# Reshaping a minibinder for chorismate mutase

The target is a chorismate mutase from Actinomycetota, an enzyme that converts chorismate to prephenate. The site comprises its N-terminal segment, a hydrophobic patch beside an acidic stretch, and a loop and helix toward the C-terminus.

Target sequence: MVLDASAAAGAAPAARSVRAVRGAVQLDADEREHLLASTRELVTGVLEANGLSTDDLVSIMFTCTPDLTSEFPAVAARELGLGDVPLMCAVEVDVVGAMPRVVRLMALAETALARSEVQHVYLRGAVALRRDIAQ

Starting binder, 84 residues in three helices: GELEEYSPEARELYKKAVPVLLKLFQKYLKKGKKKVTYKEAKEAYKKAGITADLSVFSPIGKILMRVFRAMRDAFRKAAKKLNQ

The predicted pose of the binder on its target:
Amino acid sequence: MVLDASAAAGAAPAARSVRAVRGAVQLDADEREHLLASTRELVTGVLEANGLSTDDLVSIMFTCTPDLTSEFPAVAARELGLGDVPLMCAVEVDVVGAMPRVVRLMALAETALARSEVQHVYLRGAVALRRDIAQ
Amino acid sequence: GELEEYSPEARELYKKAVPVLLKLFQKYLKKGKKKVTYKEAKEAYKKAGITADLSVFSPIGKILMRVFRAMRDAFRKAAKKLNQ
Repeated sequence: MVLDASAAAGAAPAARSVRAVRGAVQLDADEREHLLASTRELVTGVLEANGLSTDDLVSIMFTCTPDLTSEFPAVAARELGLGDVPLMCAVEVDVVGAMPRVVRLMALAETALARSEVQHVYLRGAVALRRDIAQ
Repeated sequence: GELEEYSPEARELYKKAVPVLLKLFQKYLKKGKKKVTYKEAKEAYKKAGITADLSVFSPIGKILMRVFRAMRDAFRKAAKKLNQ
């Protein structure tokens, strides 16, 4: 049986639901432009890895570890043109021994992807936070 | 249907993108790969001579992402039917 993408693309639209996408990036330092550039990279990575249009975003929650005070990561999302997407920033819980200089996000998006198909994005040192990957 | 809502320029771009993605998804299906990423779609667009700004935040990139998403979802749906 041969699949025809043109015929398949003409079928009824796949059902969409809201999914959560996690992301994180570790910064080299608490420097405003570095934080903004790193956060832009993280947000872009979330959209591309999951095949999401900007219109698919419902909301983004950002956290920073307490050692990051140079700027709101939501400013980076606004720089990307996501000002119509609800954005919130919060401080990450200050657990002793936790990884420092981390910006995290939780993005809610409408998608046809199943929960198991969602791709979470971990950049630079934050790769160590991705425990869902087994050896 | 959806093409009727786009400008003539966007409709032409959409029409160019569909055959590019069709070849990409068919290639991956033959190889038994489970996933095709937008990064791979961007490379395919570039090779086919689509020279616009491919950022997902640009007007053109938004269109190209939507084409990619639609094709990916259709392929996933068809693949699931084959496994039933």

Every structure and binding outcome here is computed, and none is measured. Each mutant is made from the running best, initially the starting binder. Residues belong to the binder unless assigned to the target.

## Lysine 35 to leucine, methionine 65 to serine, methionine 71 to leucine

Lys35 grazes target Gln119, Met65 lies along target Gly51, Leu52 and Ser53, and Met71 meets target Ala9. With these substitutions, the binder is predicted to grip worse, and they are dropped.

The pose shifts: Leu35 reaches target Leu113, Glu117 and Gln119, and Leu71 meets target Ala8. Ser65 has no lasting partner, and that lost packing may outweigh the gains.

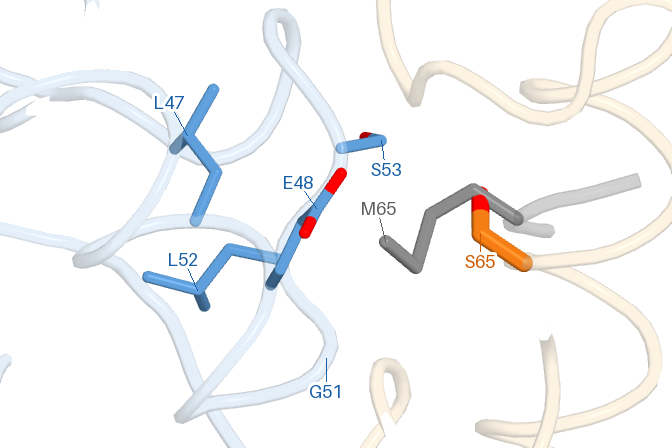
Methionine 65 to serine beside target Gly51, Leu52 and Ser53, with the old side chain gray, the new orange and target residues blue. Only one of the repeated predictions is pictured each time, with dashes for its possible hydrogen bonds; the text follows the consensus of the predictions, so the two can differ.

## Phenylalanine 75 to valine, alanine 78 to valine

Phe75 rests on target Ala5, and Ala78 on target Leu3. The pair rates as neutral for predicted binding and is not kept. Val75 now meets target Leu3 and Val78 brushes target Met1, suggesting that this segment accepts alternative nonpolar packing.

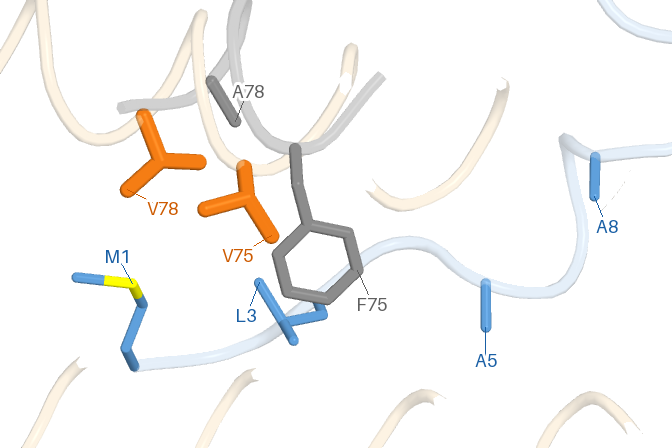
Phenylalanine 75 and alanine 78 to valine, near target Met1, Leu3 and Ala5.

## Valine 56 to serine, methionine 65 to phenylalanine, lysine 77 to isoleucine

Val56 touches target Leu47, Met65 covers target Gly51 through Ser53, and Lys77 skims target Ala12 and Pro13. With all three replaced, the hold is expected to loosen greatly, so the starting binder stays. No reliable pose emerges; lost hydrophobic surface at 56 or a rigid ring at 65 could be responsible.

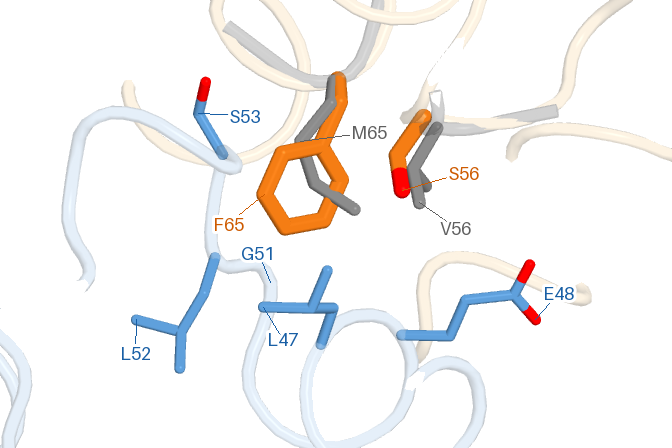
Methionine 65 to phenylalanine and valine 56 to serine, laid onto the earlier pose near target Leu47 and Gly51.

## Glutamine 26 to phenylalanine, tyrosine 38 to histidine, arginine 72 to methionine

Gln26 grazes target Leu3, and Tyr38 leans on target Glu48. Arg72 hydrogen-bonds to the target's Asn50 backbone and touches its Leu113. The computed verdict is sharply reduced binding, and the mutant is discarded. Its placement is uncertain, but methionine's inability to replace arginine's hydrogen bond is one plausible cost.

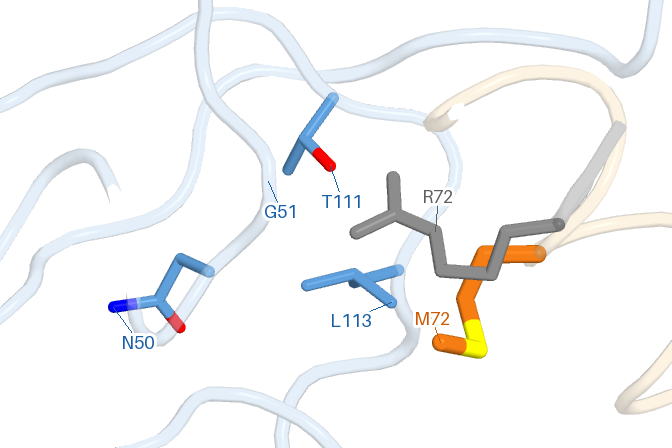
Arginine 72 to methionine, laid onto the earlier pose near target Asn50 and Leu113.

## Phenylalanine 57 to isoleucine, methionine 71 to lysine

Phe57 nestles among target Thr44, Leu47, Thr54, Leu80 and Leu82, while Met71 touches target Ala9. This mutant is predicted to bind far less avidly than the running best, which stands. The complex cannot be modelled confidently. Isoleucine may underfill the patch, and lysine may bring charge into a nonpolar contact.

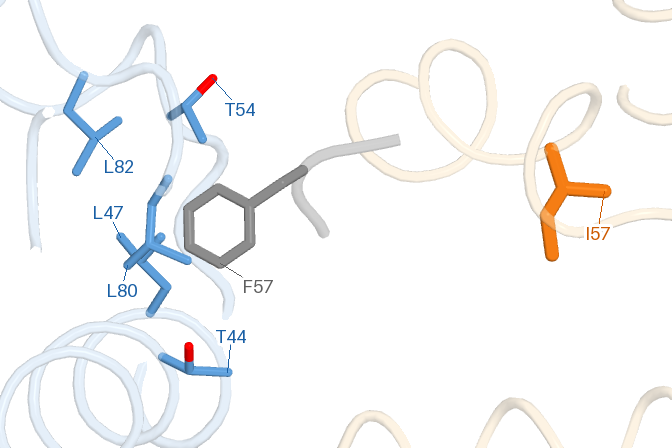
Phenylalanine 57 to isoleucine, laid onto the earlier pose among target Leu47, Leu80 and Leu82.

## Leucine 29 to arginine, lysine 42 to arginine, arginine 76 to lysine

Leu29 contacts target Leu3, and Lys42 pairs with target Glu48. Arg76 hydrogen-bonds to the target's Ala112 backbone, touches its Leu113 and forms a salt bridge with its Glu117. The prediction is a much looser binder, which is set aside. No dependable pose shows why, though both basic positions keep their charge, so side-chain geometry or the new charge at 29 may matter.

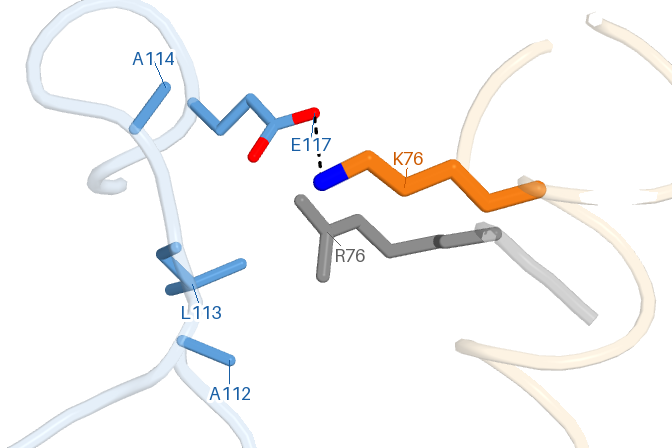
Arginine 76 to lysine near target Ala112, Leu113 and Glu117.

## Glycine 1 to serine, arginine 69 to glutamine, alanine 74 to glutamine

Gly1 has no stable target contact. Arg69 pairs with target Asp56 but lies near the like charge of target Arg16, and Ala74 touches target Ala8. With these substitutions, the modelled grip is far better, and the mutant becomes the running best.

In a shifted pose, Gln69 hydrogen-bonds to the target's Asp56 and Gly51 backbone, and Arg72 also reaches that backbone. Gln74 lies against target Leu3, Ala7 and Ala8 and bonds to the target's Asp4 backbone. Ser1 remains free. Relieved repulsion and added hydrogen bonds probably help, although their shares cannot be separated.

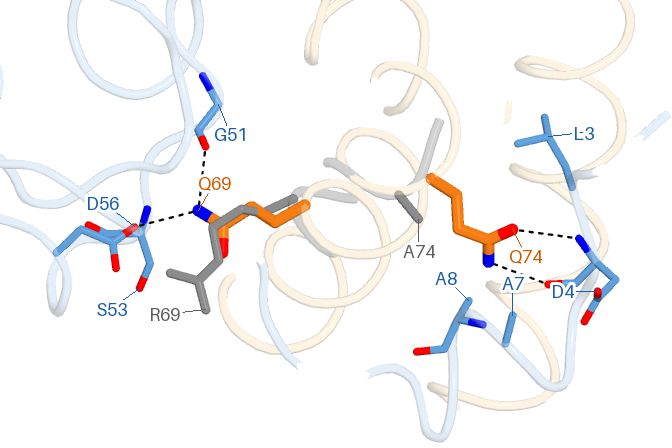
Arginine 69 and alanine 74 to glutamine, near target Leu3, Asp4, Gly51 and Asp56.

## Lysine 30 to isoleucine, lysine 35 to serine, arginine 72 to valine

Lys30 touches target Met1, Lys35 hydrogen-bonds to target Gln119, and Arg72 engages the target's Leu113 and its backbone at Asn50 and Gly51. This set counts as a heavy loss for predicted binding and is dropped. None of the replacements keeps a steady contact, probably because they are too short.

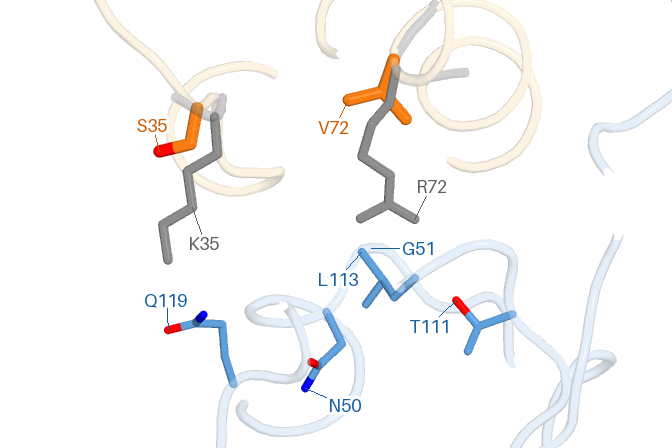
Arginine 72 to valine and lysine 35 to serine, near target Asn50, Gly51 and Gln119.

## Leucine 3 to methionine, lysine 77 to glutamate

The binder's own Leu3 has no lasting target contact, and Lys77 only brushes target Ala12. With both replaced, the hold is expected to stay about level, and the running best is unchanged. Neither new residue engages the target, which may explain why even a charge reversal is tolerated.

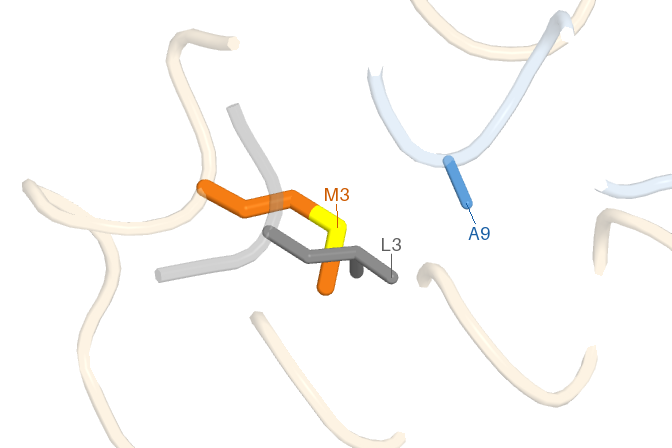
Binder leucine 3 to methionine, shown with target Ala9.

## Tyrosine 38 to tryptophan, methionine 65 to phenylalanine

Tyr38 sits against target Glu48, and Met65 against target Gly51 through Ser53. The verdict is greatly reduced predicted binding, and neither substitution is kept. No convincing pose is found. Both mutants containing Phe65 fare badly, hinting that a ring fits poorly here, but neither isolates it.

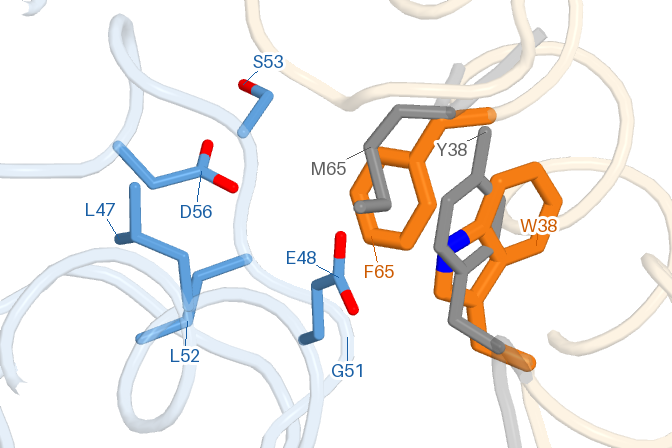
Methionine 65 to phenylalanine and tyrosine 38 to tryptophan, near target Glu48, Gly51 and Ser53.

## Arginine 66 to threonine, aspartate 73 to glycine, arginine 76 to tryptophan

Arg66 pairs with target Asp56, Asp73 touches target Ala14, and Arg76 holds target Ala112, Leu113 and Glu117. The mutant is computed to bind much less avidly than the running best and is discarded.

Thr66 and Gly73 lose contact, while Trp76 merely rests on target Glu117. Losing Arg76's salt bridge and hydrogen bond probably hurts, and glycine may also destabilize the third helix.

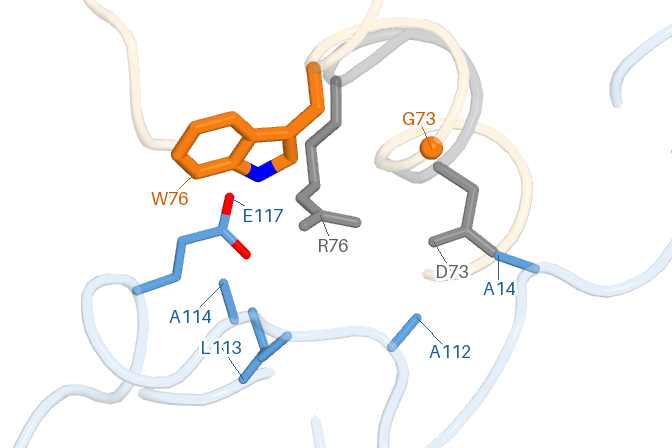
Arginine 76 to tryptophan and aspartate 73 to glycine, near target Ala14, Ala112 and Glu117.

## Arginine 66 to asparagine, aspartate 73 to methionine

Arg66 again starts paired with target Asp56, and Asp73 beside target Ala14. A far looser complex is predicted, so the running best stands. Without a trustworthy pose the cause is unclear, but retaining Arg76 evidently does not suffice.

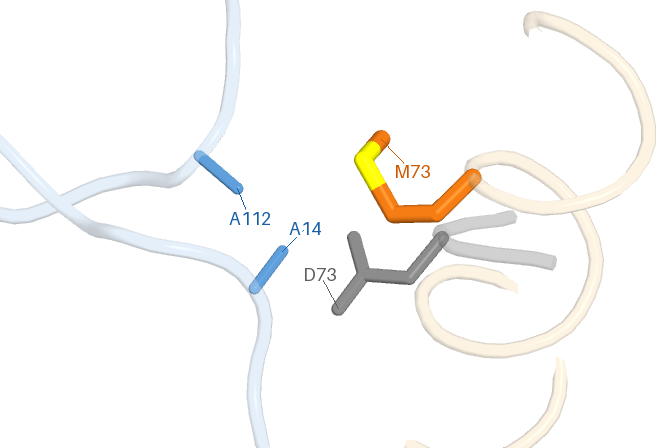
Aspartate 73 to methionine near target Ala14 and Ala112.

## Methionine 65 to leucine, glutamine 74 to alanine

Met65 covers target Gly51 through Ser53, while Gln74 engages the target's Leu3, Ala7, Ala8 and Asp4 backbone. With this pair, the predicted grip is far worse, and it is dropped.

Leu65 keeps methionine's partners, whereas Ala74 only grazes target Ala7 and Ala8, and Arg72 loses its bond to target Gly51. This suggests that Gln74 matters, though leucine's branching could also contribute.

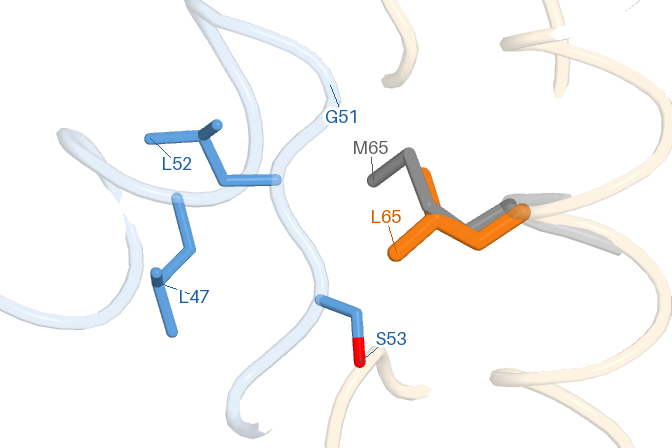
Methionine 65 to leucine beside target Gly51, Leu52 and Ser53.

## Phenylalanine 57 to leucine, arginine 72 to tyrosine, arginine 76 to methionine

Phe57 occupies the hydrophobic patch, both arginines bond to target backbone, and Arg76 also pairs with target Glu117. The combination rates as a large predicted loss and is not kept. It has no reliable pose; giving up aromatic packing and both guanidinium groups may weaken several anchors together.

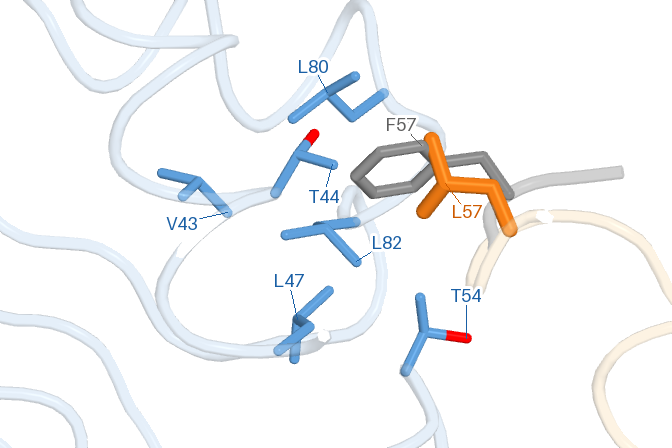
Phenylalanine 57 to leucine among target Thr44, Leu47, Leu80 and Leu82.

## Lysine 35 to arginine, valine 56 to lysine, alanine 78 to serine

Lys35 hydrogen-bonds to target Gln119, Val56 rests on target Leu47, and Ala78 skims target Val2. Given these substitutions, the hold is expected to slacken greatly, and the running best stays.

Arg35 touches target Gln119 without the bond, Lys56 only brushes target Leu80, and Ser78 meets target Met1. The missing hydrogen bond and lost nonpolar packing at 56 are both plausible causes.

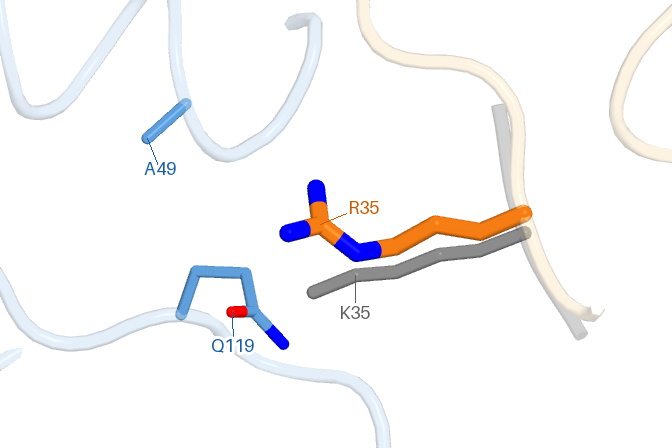
Lysine 35 to arginine near target Ala49 and Gln119.

## Leucine 22 to glutamine, arginine 66 to lysine, valine 67 to alanine

Leu22 touches target Leu3 and Asp4, Arg66 pairs with target Asp56, and Val67 has no steady target partner. The computed verdict is essentially unchanged binding, and the mutant is not adopted.

Gln22 hydrogen-bonds to the target's Leu3 backbone, Lys66 loses the salt bridge, and Ala67 grazes target Ala8. Gain and loss may cancel, or both may be small.

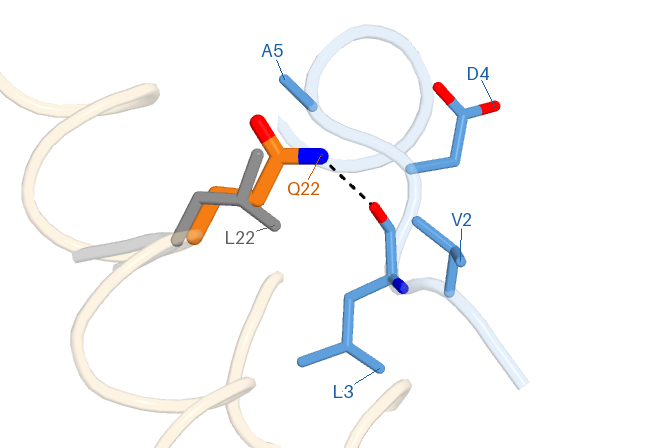
Leucine 22 to glutamine near target Leu3, Asp4 and Ala5.

## Valine 18 to leucine, leucine 22 to glutamine

In the first helix, Val18 touches target Ala5, and Leu22 target Leu3 and Asp4. This mutant is predicted to bind more avidly than the running best and replaces it.

Leu18 spans target Ala5 and Ala9. Gln22 lies along target Leu3 through Ala5 and bonds to the target's Leu3 backbone, while Gln26 gains backbone bonds to target Met1 and Leu3. Wider packing and hydrogen bonding probably secure the target's N-terminus together.

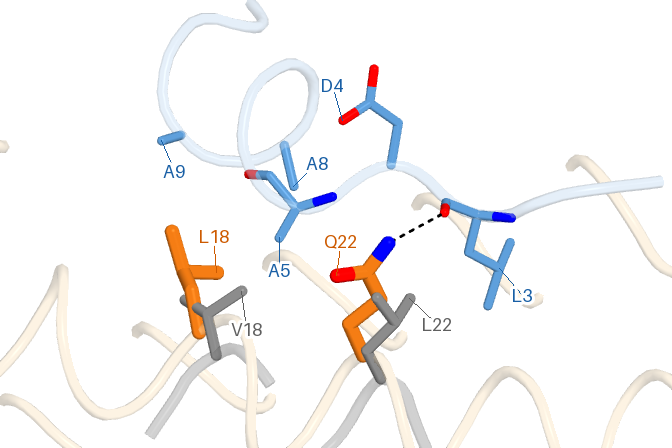
Leucine 22 to glutamine and valine 18 to leucine, near target Leu3, Ala5 and Ala9.

## Glutamine 22 to phenylalanine, glutamine 26 to tryptophan, arginine 72 to tyrosine

All three original residues hydrogen-bond to target backbone: the glutamines near the N-terminus, and Arg72 at target Asn50 and Gly51. The prediction is much looser binding, and the mutant is discarded. No pose is convincing, but bulky rings are unlikely to reproduce those bonds.

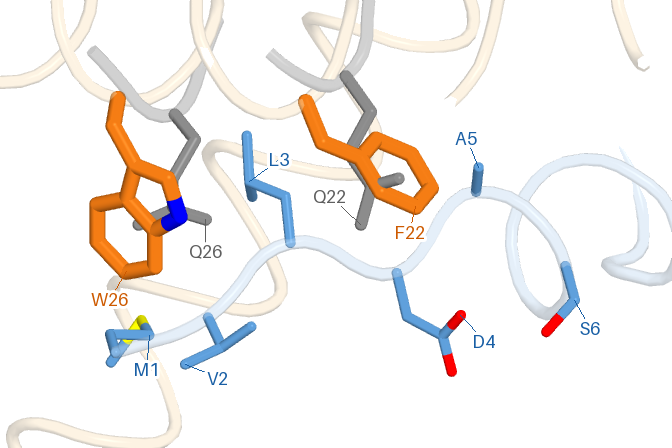
Glutamine 22 to phenylalanine and glutamine 26 to tryptophan, laid onto the earlier pose near target Met1 through Ser6.

## What this target wants from a binder

The best design overall carries Ser1, Leu18, Gln22, Gln69 and Gln74. It is predicted to bind far better than the start, with a confidently modelled interface.

Final sequence: SELEEYSPEARELYKKALPVLQKLFQKYLKKGKKKVTYKEAKEAYKKAGITADLSVFSPIGKILMRVFQAMRDQFRKAAKKLNQ

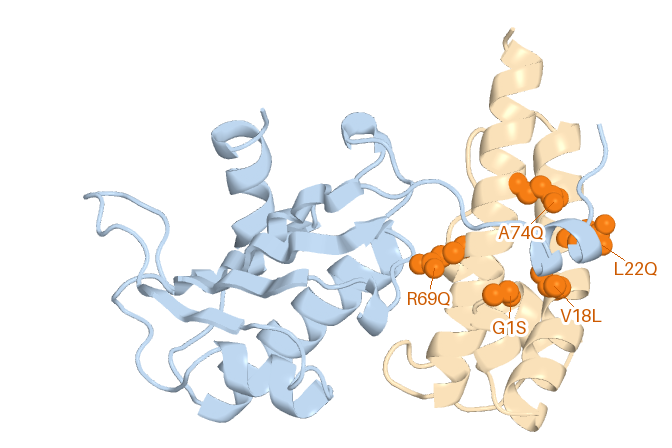
The final complex, with the target pale blue, the binder pale orange and side chains that differ from the start as orange spheres.

The predictions favor long polar side chains that reach the target's backbone: glutamines at 22, 26 and 74 for its N-terminal segment, Gln69 and Arg72 around its Gly51, and Arg76 at its Ala112. They also favor nonpolar packing, with Val56 and aromatic Phe57 at the hydrophobic patch, flexible Met65 along the neighboring loop, and Leu18 against the N-terminal alanines. Basic residues at 42, 62, 66 and 76 complement the target's acids, while a neutral amide appears preferable at 69, near target Arg16.

Because the substitutions come in groups, these preferences remain inferences. The predictions argue against shrinking Phe57, making 56 polar, replacing Met65, Arg72 or Arg76, and trading the backbone-binding glutamines for alanine or aromatic rings.